The target is a DNA-binding transcriptional regulator of the MarR family from Nocardia. The site addressed here centres on the end of a helix and the loop after it, with neighbouring strands and helices completing a largely polar surface.

Target sequence: MNEVEHIERAMIGIRRRQTRRALSPDTPTGQVFDVLDVIEAHQDPTVSTVAAALAVDQPRASKLVAAAVADGSVRRVADQTDGRRSLLELTDRGTDILAAAHRRRQSAFDRAMSGWTPTERTEFARLLTRFVDALD

Starting binder, a 72-residue minibinder: SSSEYLKKLLESAVEKFKNDEVQKSKFKKLLKGFNQASSKESFKRFLRKNIYRYPDDKEFVSVAKQALKELQ

Computed backbone of the complex, before any changes:
Amino acid sequence: MNEVEHIERAMIGIRRRQTRRALSPDTPTGQVFDVLDVIEAHQDPTVSTVAAALAVDQPRASKLVAAAVADGSVRRVADQTDGRRSLLELTDRGTDILAAAHRRRQSAFDRAMSGWTPTERTEFARLLTRFVDALD
Amino acid sequence: SSSEYLKKLLESAVEKFKNDEVQKSKFKKLLKGFNQASSKESFKRFLRKNIYRYPDDKEFVSVAKQALKELQ
């Protein structure tokens, strides 16, 4: 299965790029951005949601969330049905930061696919989505 | 009830786009969020986040806005 080995190698390369950003604490937009992505993507996100999504332990997730709150991009909101937990919410600043980051990422992806046919682009998006959804 | 209608609306969107992996994935995320939401207000915020995230996807935005309207 040569294609499966190639996919594994590619995924390791992607993970290494993400790990590099996580290990750069002096790049606040990078770490804040990862937290914002998780909050955007989940219903009723909590610190535990961030920990699971970023594959970090609870204390690290808590520090990342606290940094995003201090940056003014995230706020904590009390859960009306369970007062023991706080939900995480994007502020207007956090929403704007994330929108700009999406544009930058999409621009980078567009450049990476430079010279691809429209069919190759749409098939890659379709197949990658199916693959990621299957990994649950 | 409006909760039942909303669930059916989202389920219908998932089924309508079952052969479009990208659209199906987006609508499945909305349905999952609906099932997980702790309150009406928290689901409204989730819908707004998704509308803001995909502003050029007219079919997705239309369904998300319809869902918001049902929560009024």
């Amino acid at each position: 299965m040569n294609e499966v080995e190639h996919i594994e190698r590619a995924m390791i390369g992607i993970r290494r790029r993400q790990t590099r950003r996580a290990l750069s604490p002096d790049t606040p937009t990078g770490q804040v951005f990862d937290v914002l992505d998780v909050i955007e993507a989940h219903q009723d996100p909590t610190v535990s949601t961030v920990a699971a999504a970023l594959a970090v332990d609870q204390p690290r997730a808590s520090k990342l969330v606290a940094a995003a709150v201090a940056d003014g991009s995230v706020r904590r909101v009390a859960d009306q049905t369970d007062g023991r937990r706080s939900l995480l919410e994007l502020t207007d600043r956090g929403t704007d930061i994330l929108a700009a980051a999406h544009r930058r990422r999409q621009s980078a992806f567009d450049r990476a696919m430079s010279g691809w046919t429209p069919t190759e682009r749409t098939e890659f998006a379709r197949l990658l989505t199916r693959f990621v959804d299957a990994l649950d | 009830s409006s909760s039942e209608y909303l669930k059916k609306l989202l389920e219908s969107a998932v089924e309508k786009f079952k052969n479009d992996e990208v659209q199906k994935s987006k609508f499945k995320k909305l349905l999952k969020g609906f099932n997980q939401a702790s309150s009406k207000e928290s689901f409204k915020r989730f819908l707004r986040k998704n509308i803001y995230r995909y502003p050029d996807d007219k079919e997705f935005v239309s369904v998300a806005k319809q869902a918001l309207k049902e929560l009024q």

At the start, the binder's third helix and the loop leading into it lie against target residues I39 to D44 and reach E89, T95, D96 and H102. Its second helix meets the target's C-terminal helix, from A125 to D133. All structures and binding effects described here come from computation rather than from measurement.

The first design carries K49R/N50Q. Binder K49 hydrogen-bonds to the backbone of target I39 and H42 and rests against E40, while binder N50 has no consistent partner. Predicted affinity rises sharply, and this becomes the current lead. R49 keeps the lysine's contacts and adds packing against target L90, and Q50 hydrogen-bonds to the backbone of target E40. Longer reach probably helps, though the two mutations cannot be credited separately.

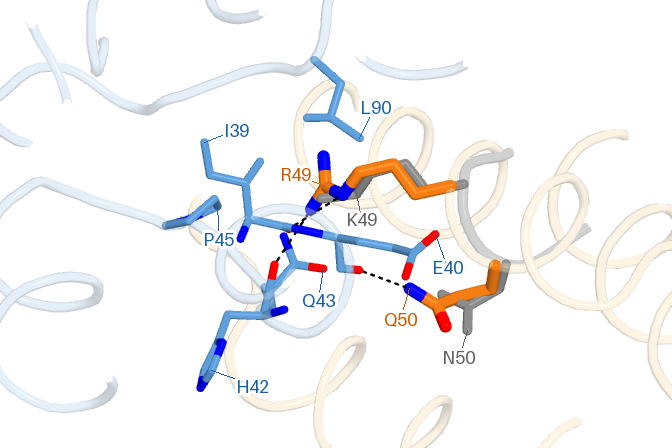
K49R/N50Q near target I39, E40, H42 and L90, with old side chains in gray, new ones in orange and target residues in blue. Here and below, any dashes link polar atoms that lie close in one sampled model; only those that persist from model to model count as bonds in the text.

E21D shortens a glutamate in the binder's second helix that lies against target R126 and R130. Predicted affinity is essentially unchanged, so the current lead keeps E21. D21 forms salt bridges with both arginines, but exposed ion pairs may gain little over interacting with water.

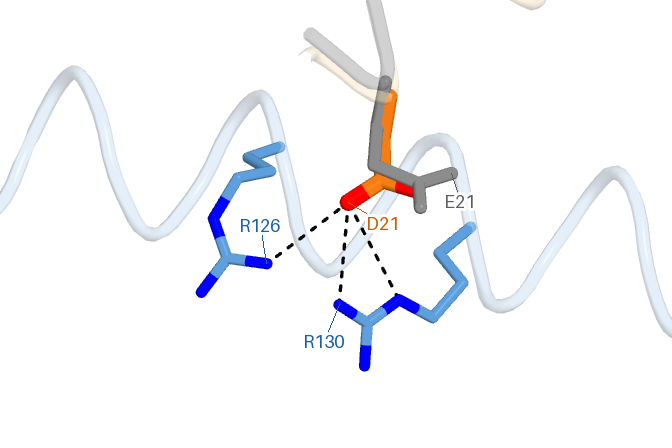
E21D beside target R126 and R130.

F43H replaces a phenylalanine in the binder's third helix that only grazes target Q43. The result is a much poorer predicted binder. H43 grazes Q43 just as lightly, so the target contacts do not explain the loss.

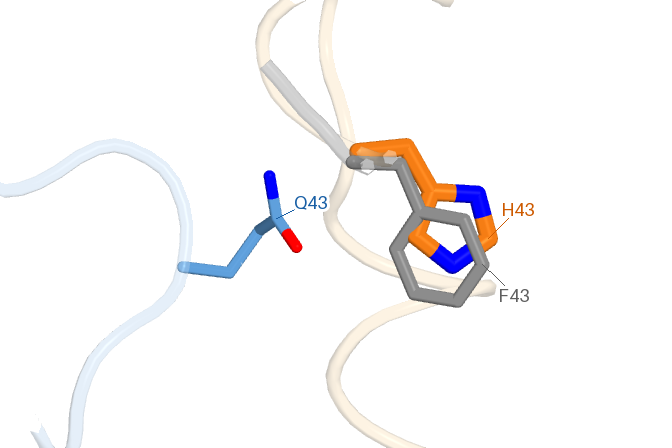
F43H next to target Q43.

In the binder's loop, A37G removes a methyl group from a residue that sits against target Q43. Predicted affinity falls steeply, and the binder can no longer be placed reliably on the target. Glycine probably gives up that packing and also makes the loop more flexible.

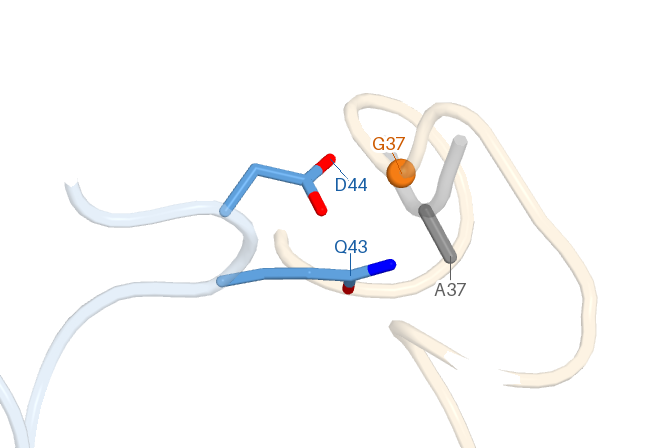
A37G with target Q43 and D44.

E21Q/S42G/F46V alters both contacting helices. Binder E21 lies against target R126 and R130, binder S42 hydrogen-bonds to target Q43 and D44, and binder F46 covers target H42 and Q43. There is a large decrease in predicted affinity, with no dependable model of the complex. Losing the serine hydroxyl and the aromatic ring could loosen the hold on the target loop, but no single mutation can be blamed.

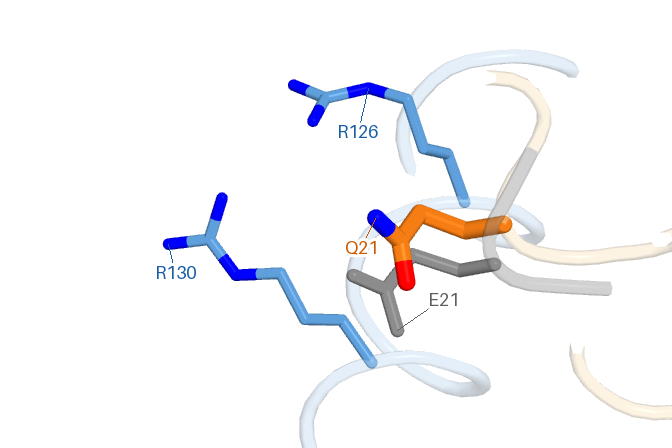
E21Q facing target R126 and R130.

S25D/R53Y changes binder S25, which hydrogen-bonds to target D133, and binder R53, which forms a salt bridge with target E40 and a hydrogen bond with H102. This design is a far poorer predicted binder than the current lead, and its placement is uncertain. Charge offers a plausible reason: aspartate would face the acidic D133, and tyrosine cannot supply a positive partner for E40.

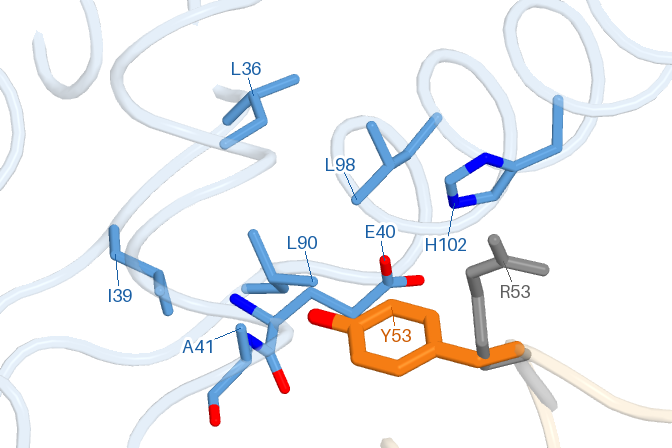
R53Y, overlaid on the earlier design's pose, among target I39, E40, L98 and H102.

S25Y/F43T replaces the same binder serine, the partner of target D133, along with the phenylalanine that brushes target Q43. Predicted affinity decreases greatly, and no clear binding arrangement emerges. Tyrosine may be too bulky for the serine's place, and threonine is a weak helix former, so either could contribute.

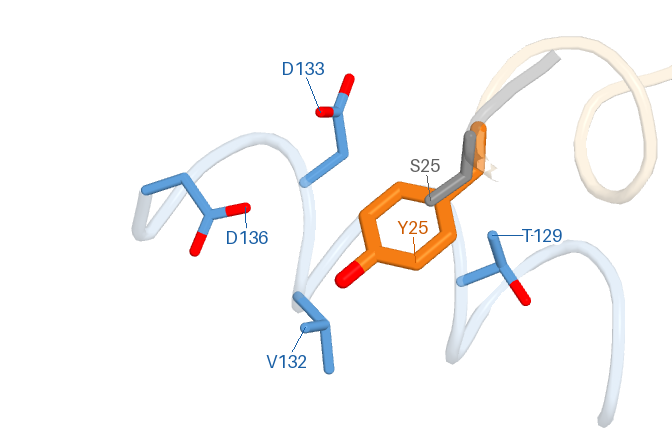
S25Y near target T129, V132, D133 and D136.

R49Y puts an aromatic ring where the binder's arginine hydrogen-bonds to the backbone of target I39 and H42 and presses against E40 and L90. Predicted affinity falls a long way, leaving no trustworthy pose. Backbone carbonyls at the end of a helix suit a flexible, positively charged donor. Lysine and arginine both fit that description, whereas the rigid, neutral tyrosine probably cannot make the same bonds.

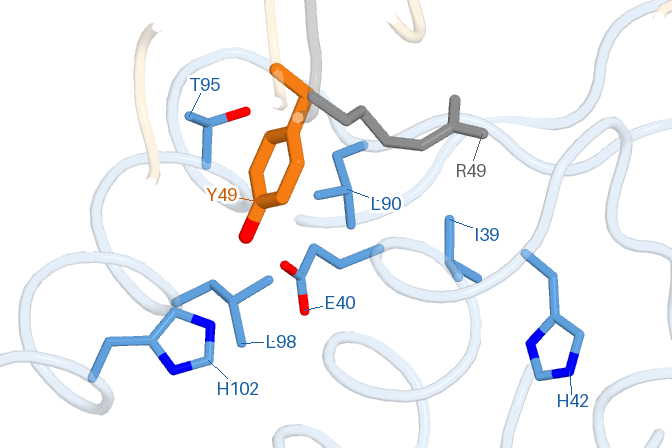
R49Y amid target I39, E40, H42 and L90.

E21L/R45M/F46L introduces aliphatic side chains at three binder positions. In the current lead, E21 touches target R126 and R130, R45 pairs with target E89, and F46 leans on target H42 and Q43. A much poorer predicted binder results, with no well-defined complex. Lost charge complementarity and lost aromatic packing are both possible causes.

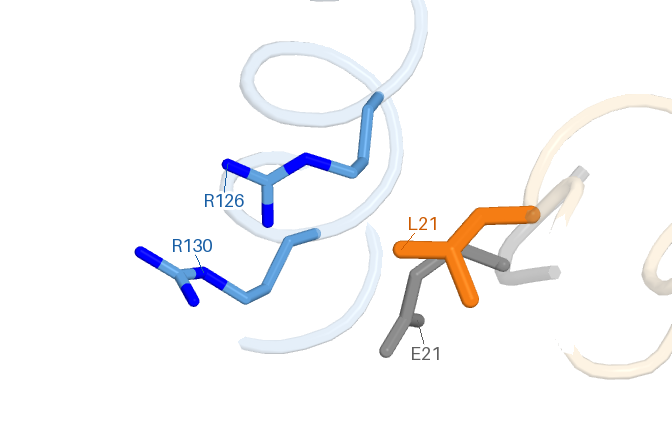
E21L alongside target R126 and R130.

E21P/S42A changes the binder glutamate next to target R126 and R130 and the serine bonded to target Q43 and D44. Predicted affinity falls heavily, and the new contacts cannot be assigned with confidence. Proline may distort the binder's second helix, while alanine has no hydroxyl to offer the target loop.

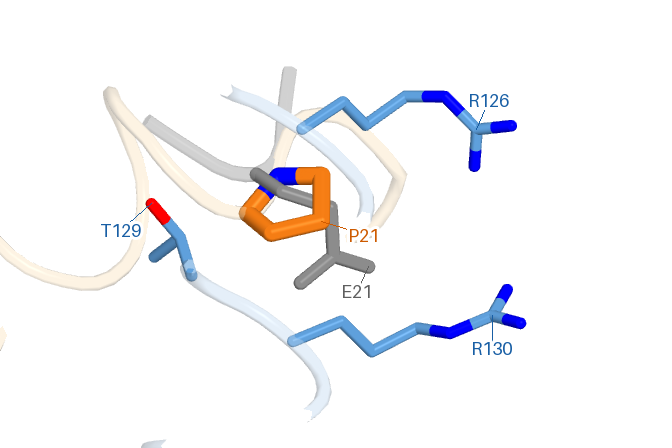
E21P with target R126, T129 and R130.

K29H replaces a lysine in the binder's second helix that makes no lasting contact with the target. Predicted affinity increases, and K29H joins K49R/N50Q in the current lead. H29 settles against target A41 and hydrogen-bonds to its backbone. The compact ring is probably easier to fix in place than a mobile lysine, extending the hold on the stretch that binder R49 and Q50 already engage.

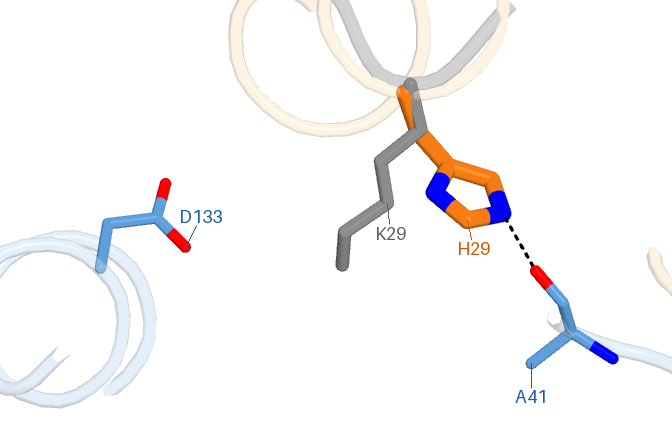
K29H near target A41 and D133.

F43H is now made in the lead containing H29, where binder F43 still only skims target Q43. Predicted affinity decreases, and the mutation is not kept. H43 remains in marginal contact with Q43, and binder R49 gains packing against target I39. Neither observation accounts for the decline.

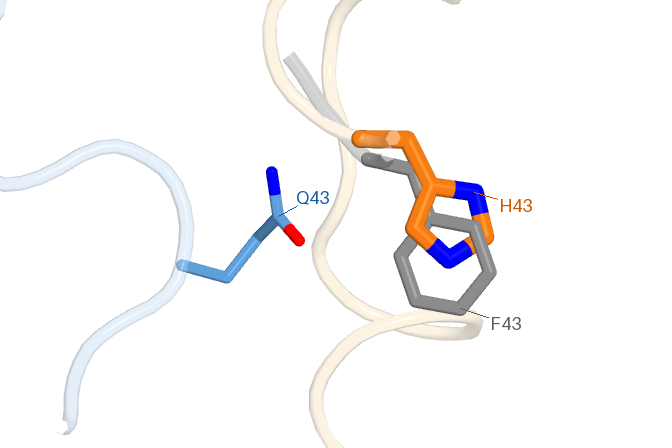
F43H and target Q43.

S25N/F43Q/R53Q places amides at the binder positions that bond to target D133, brush target Q43, and engage target E40 and H102, respectively. The design is a far poorer predicted binder, without a reliable docked arrangement. Glutamine cannot preserve the salt bridge to E40, which may matter, although the other two mutations could be just as responsible.

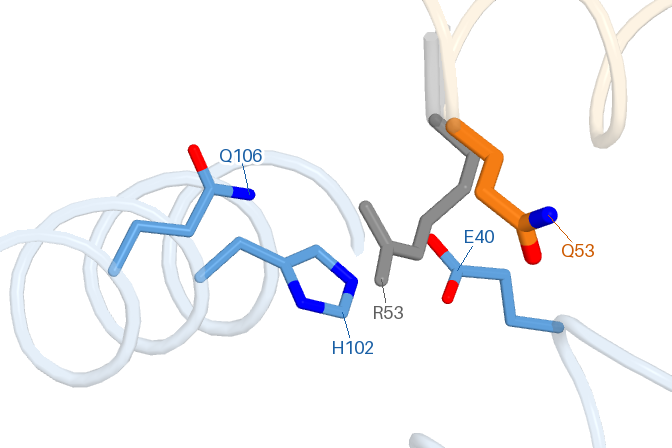
R53Q, overlaid on the earlier design's pose, near target E40, H102 and Q106.

Y52R exchanges a tyrosine in the binder's third helix that, in the current lead, makes only glancing contact with target T95. Predicted affinity holds about level, and the lead stays as it is. R52 touches T95 just as faintly, which suggests that neither side chain contributes much in this setting.

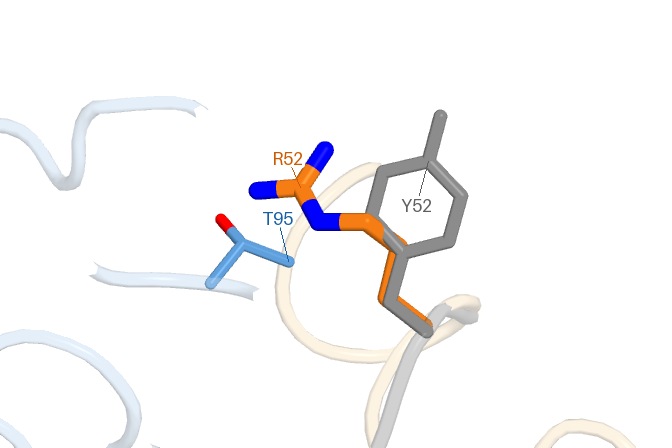
Y52R beside target T95.

S2F/F43H/Y52R combines a mutation at binder S2, which has no regular target contact, with those at binder F43 and Y52, which lightly touch target Q43 and T95, respectively. This is a better predicted binder, and all three mutations pass into the current lead. H43 now packs against Q43 and hydrogen-bonds to it, R52 rests on T95, and F2 finds no steady partner on the target. Alone, F43H lowers predicted affinity and Y52R leaves it unchanged, so the gain may reflect a small shift in how the helix sits or an indirect effect of S2F. No design separates these possibilities.

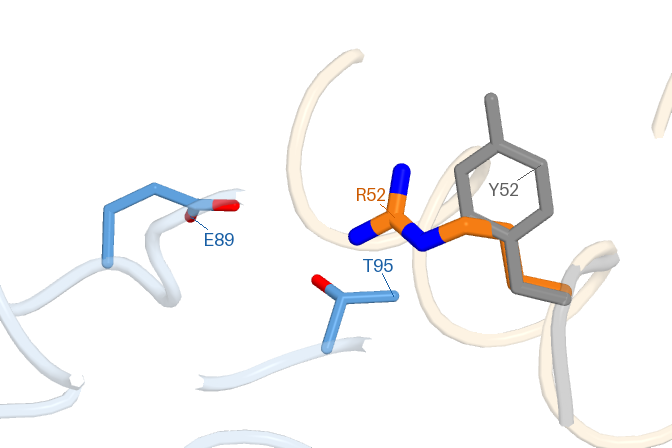
Y52R with target E89 and T95.

R52D reverses the charge of the binder residue resting on target T95. Predicted affinity falls sharply, so R52 stays. D52 makes no persistent target contact. Aspartate is probably too short to reach T95 as tyrosine and arginine can, and nearby target acids such as E89 may repel it.

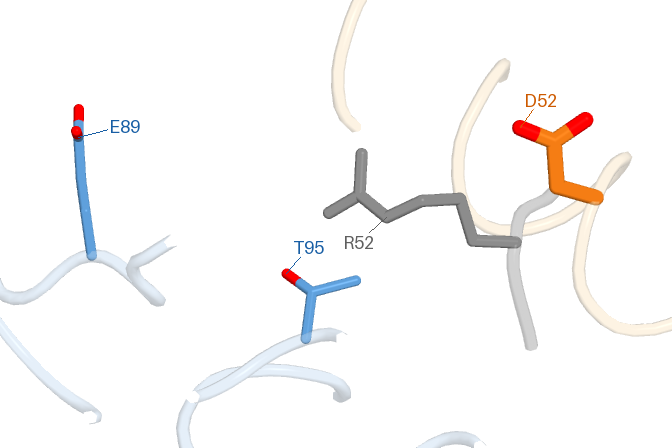
R52D near target E89 and T95.

The best design overall is S2F/K29H/F43H/K49R/N50Q/Y52R, a far better predicted binder than the start, with a confidently modelled interface.

Its sequence: SFSEYLKKLLESAVEKFKNDEVQKSKFKHLLKGFNQASSKESHKRFLRRQIRRYPDDKEFVSVAKQALKELQ

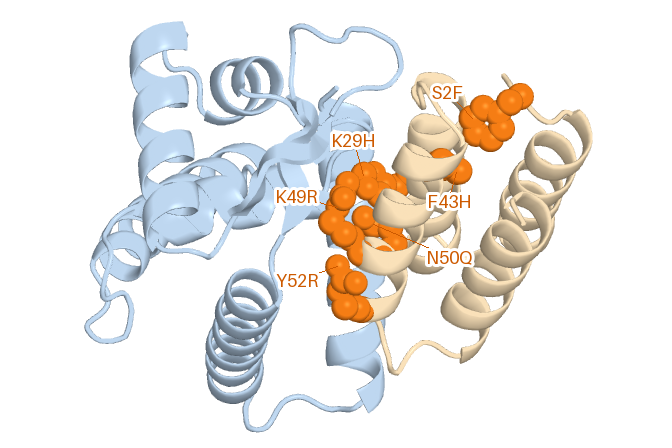
The whole final complex, with the target in pale blue, the binder in pale orange and side chains that differ from the start as orange spheres.

The predictions favor a binder that surrounds target I39 to D44 with hydrogen bonds, especially to the backbone. On the binder, that means a long, positive donor such as arginine at 49, accompanied by glutamine at 50, and histidine at 29. Binder A37 and F46 provide packing against this segment, and S38 and S42 provide small hydrogen-bonding groups for target D44 and Q43. Basic binder residues suit the acidic surroundings: R53 pairs with target E40, and in the final model R49 pairs with target E89 while R45 packs against it. At the target's C-terminal helix, binder position 21 accepts either acid opposite R126 and R130, and binder S25 bonds to D133.

The clearest things to avoid on the binder are glycine at 37, tyrosine at 49 and aspartate at 52. The predictions also favor keeping S25, S42, R45, F46 and R53, though that evidence comes only from combined mutations. Histidine at 43 is favored only in the company of F2 and R52, and as a lone change it lowers predicted affinity.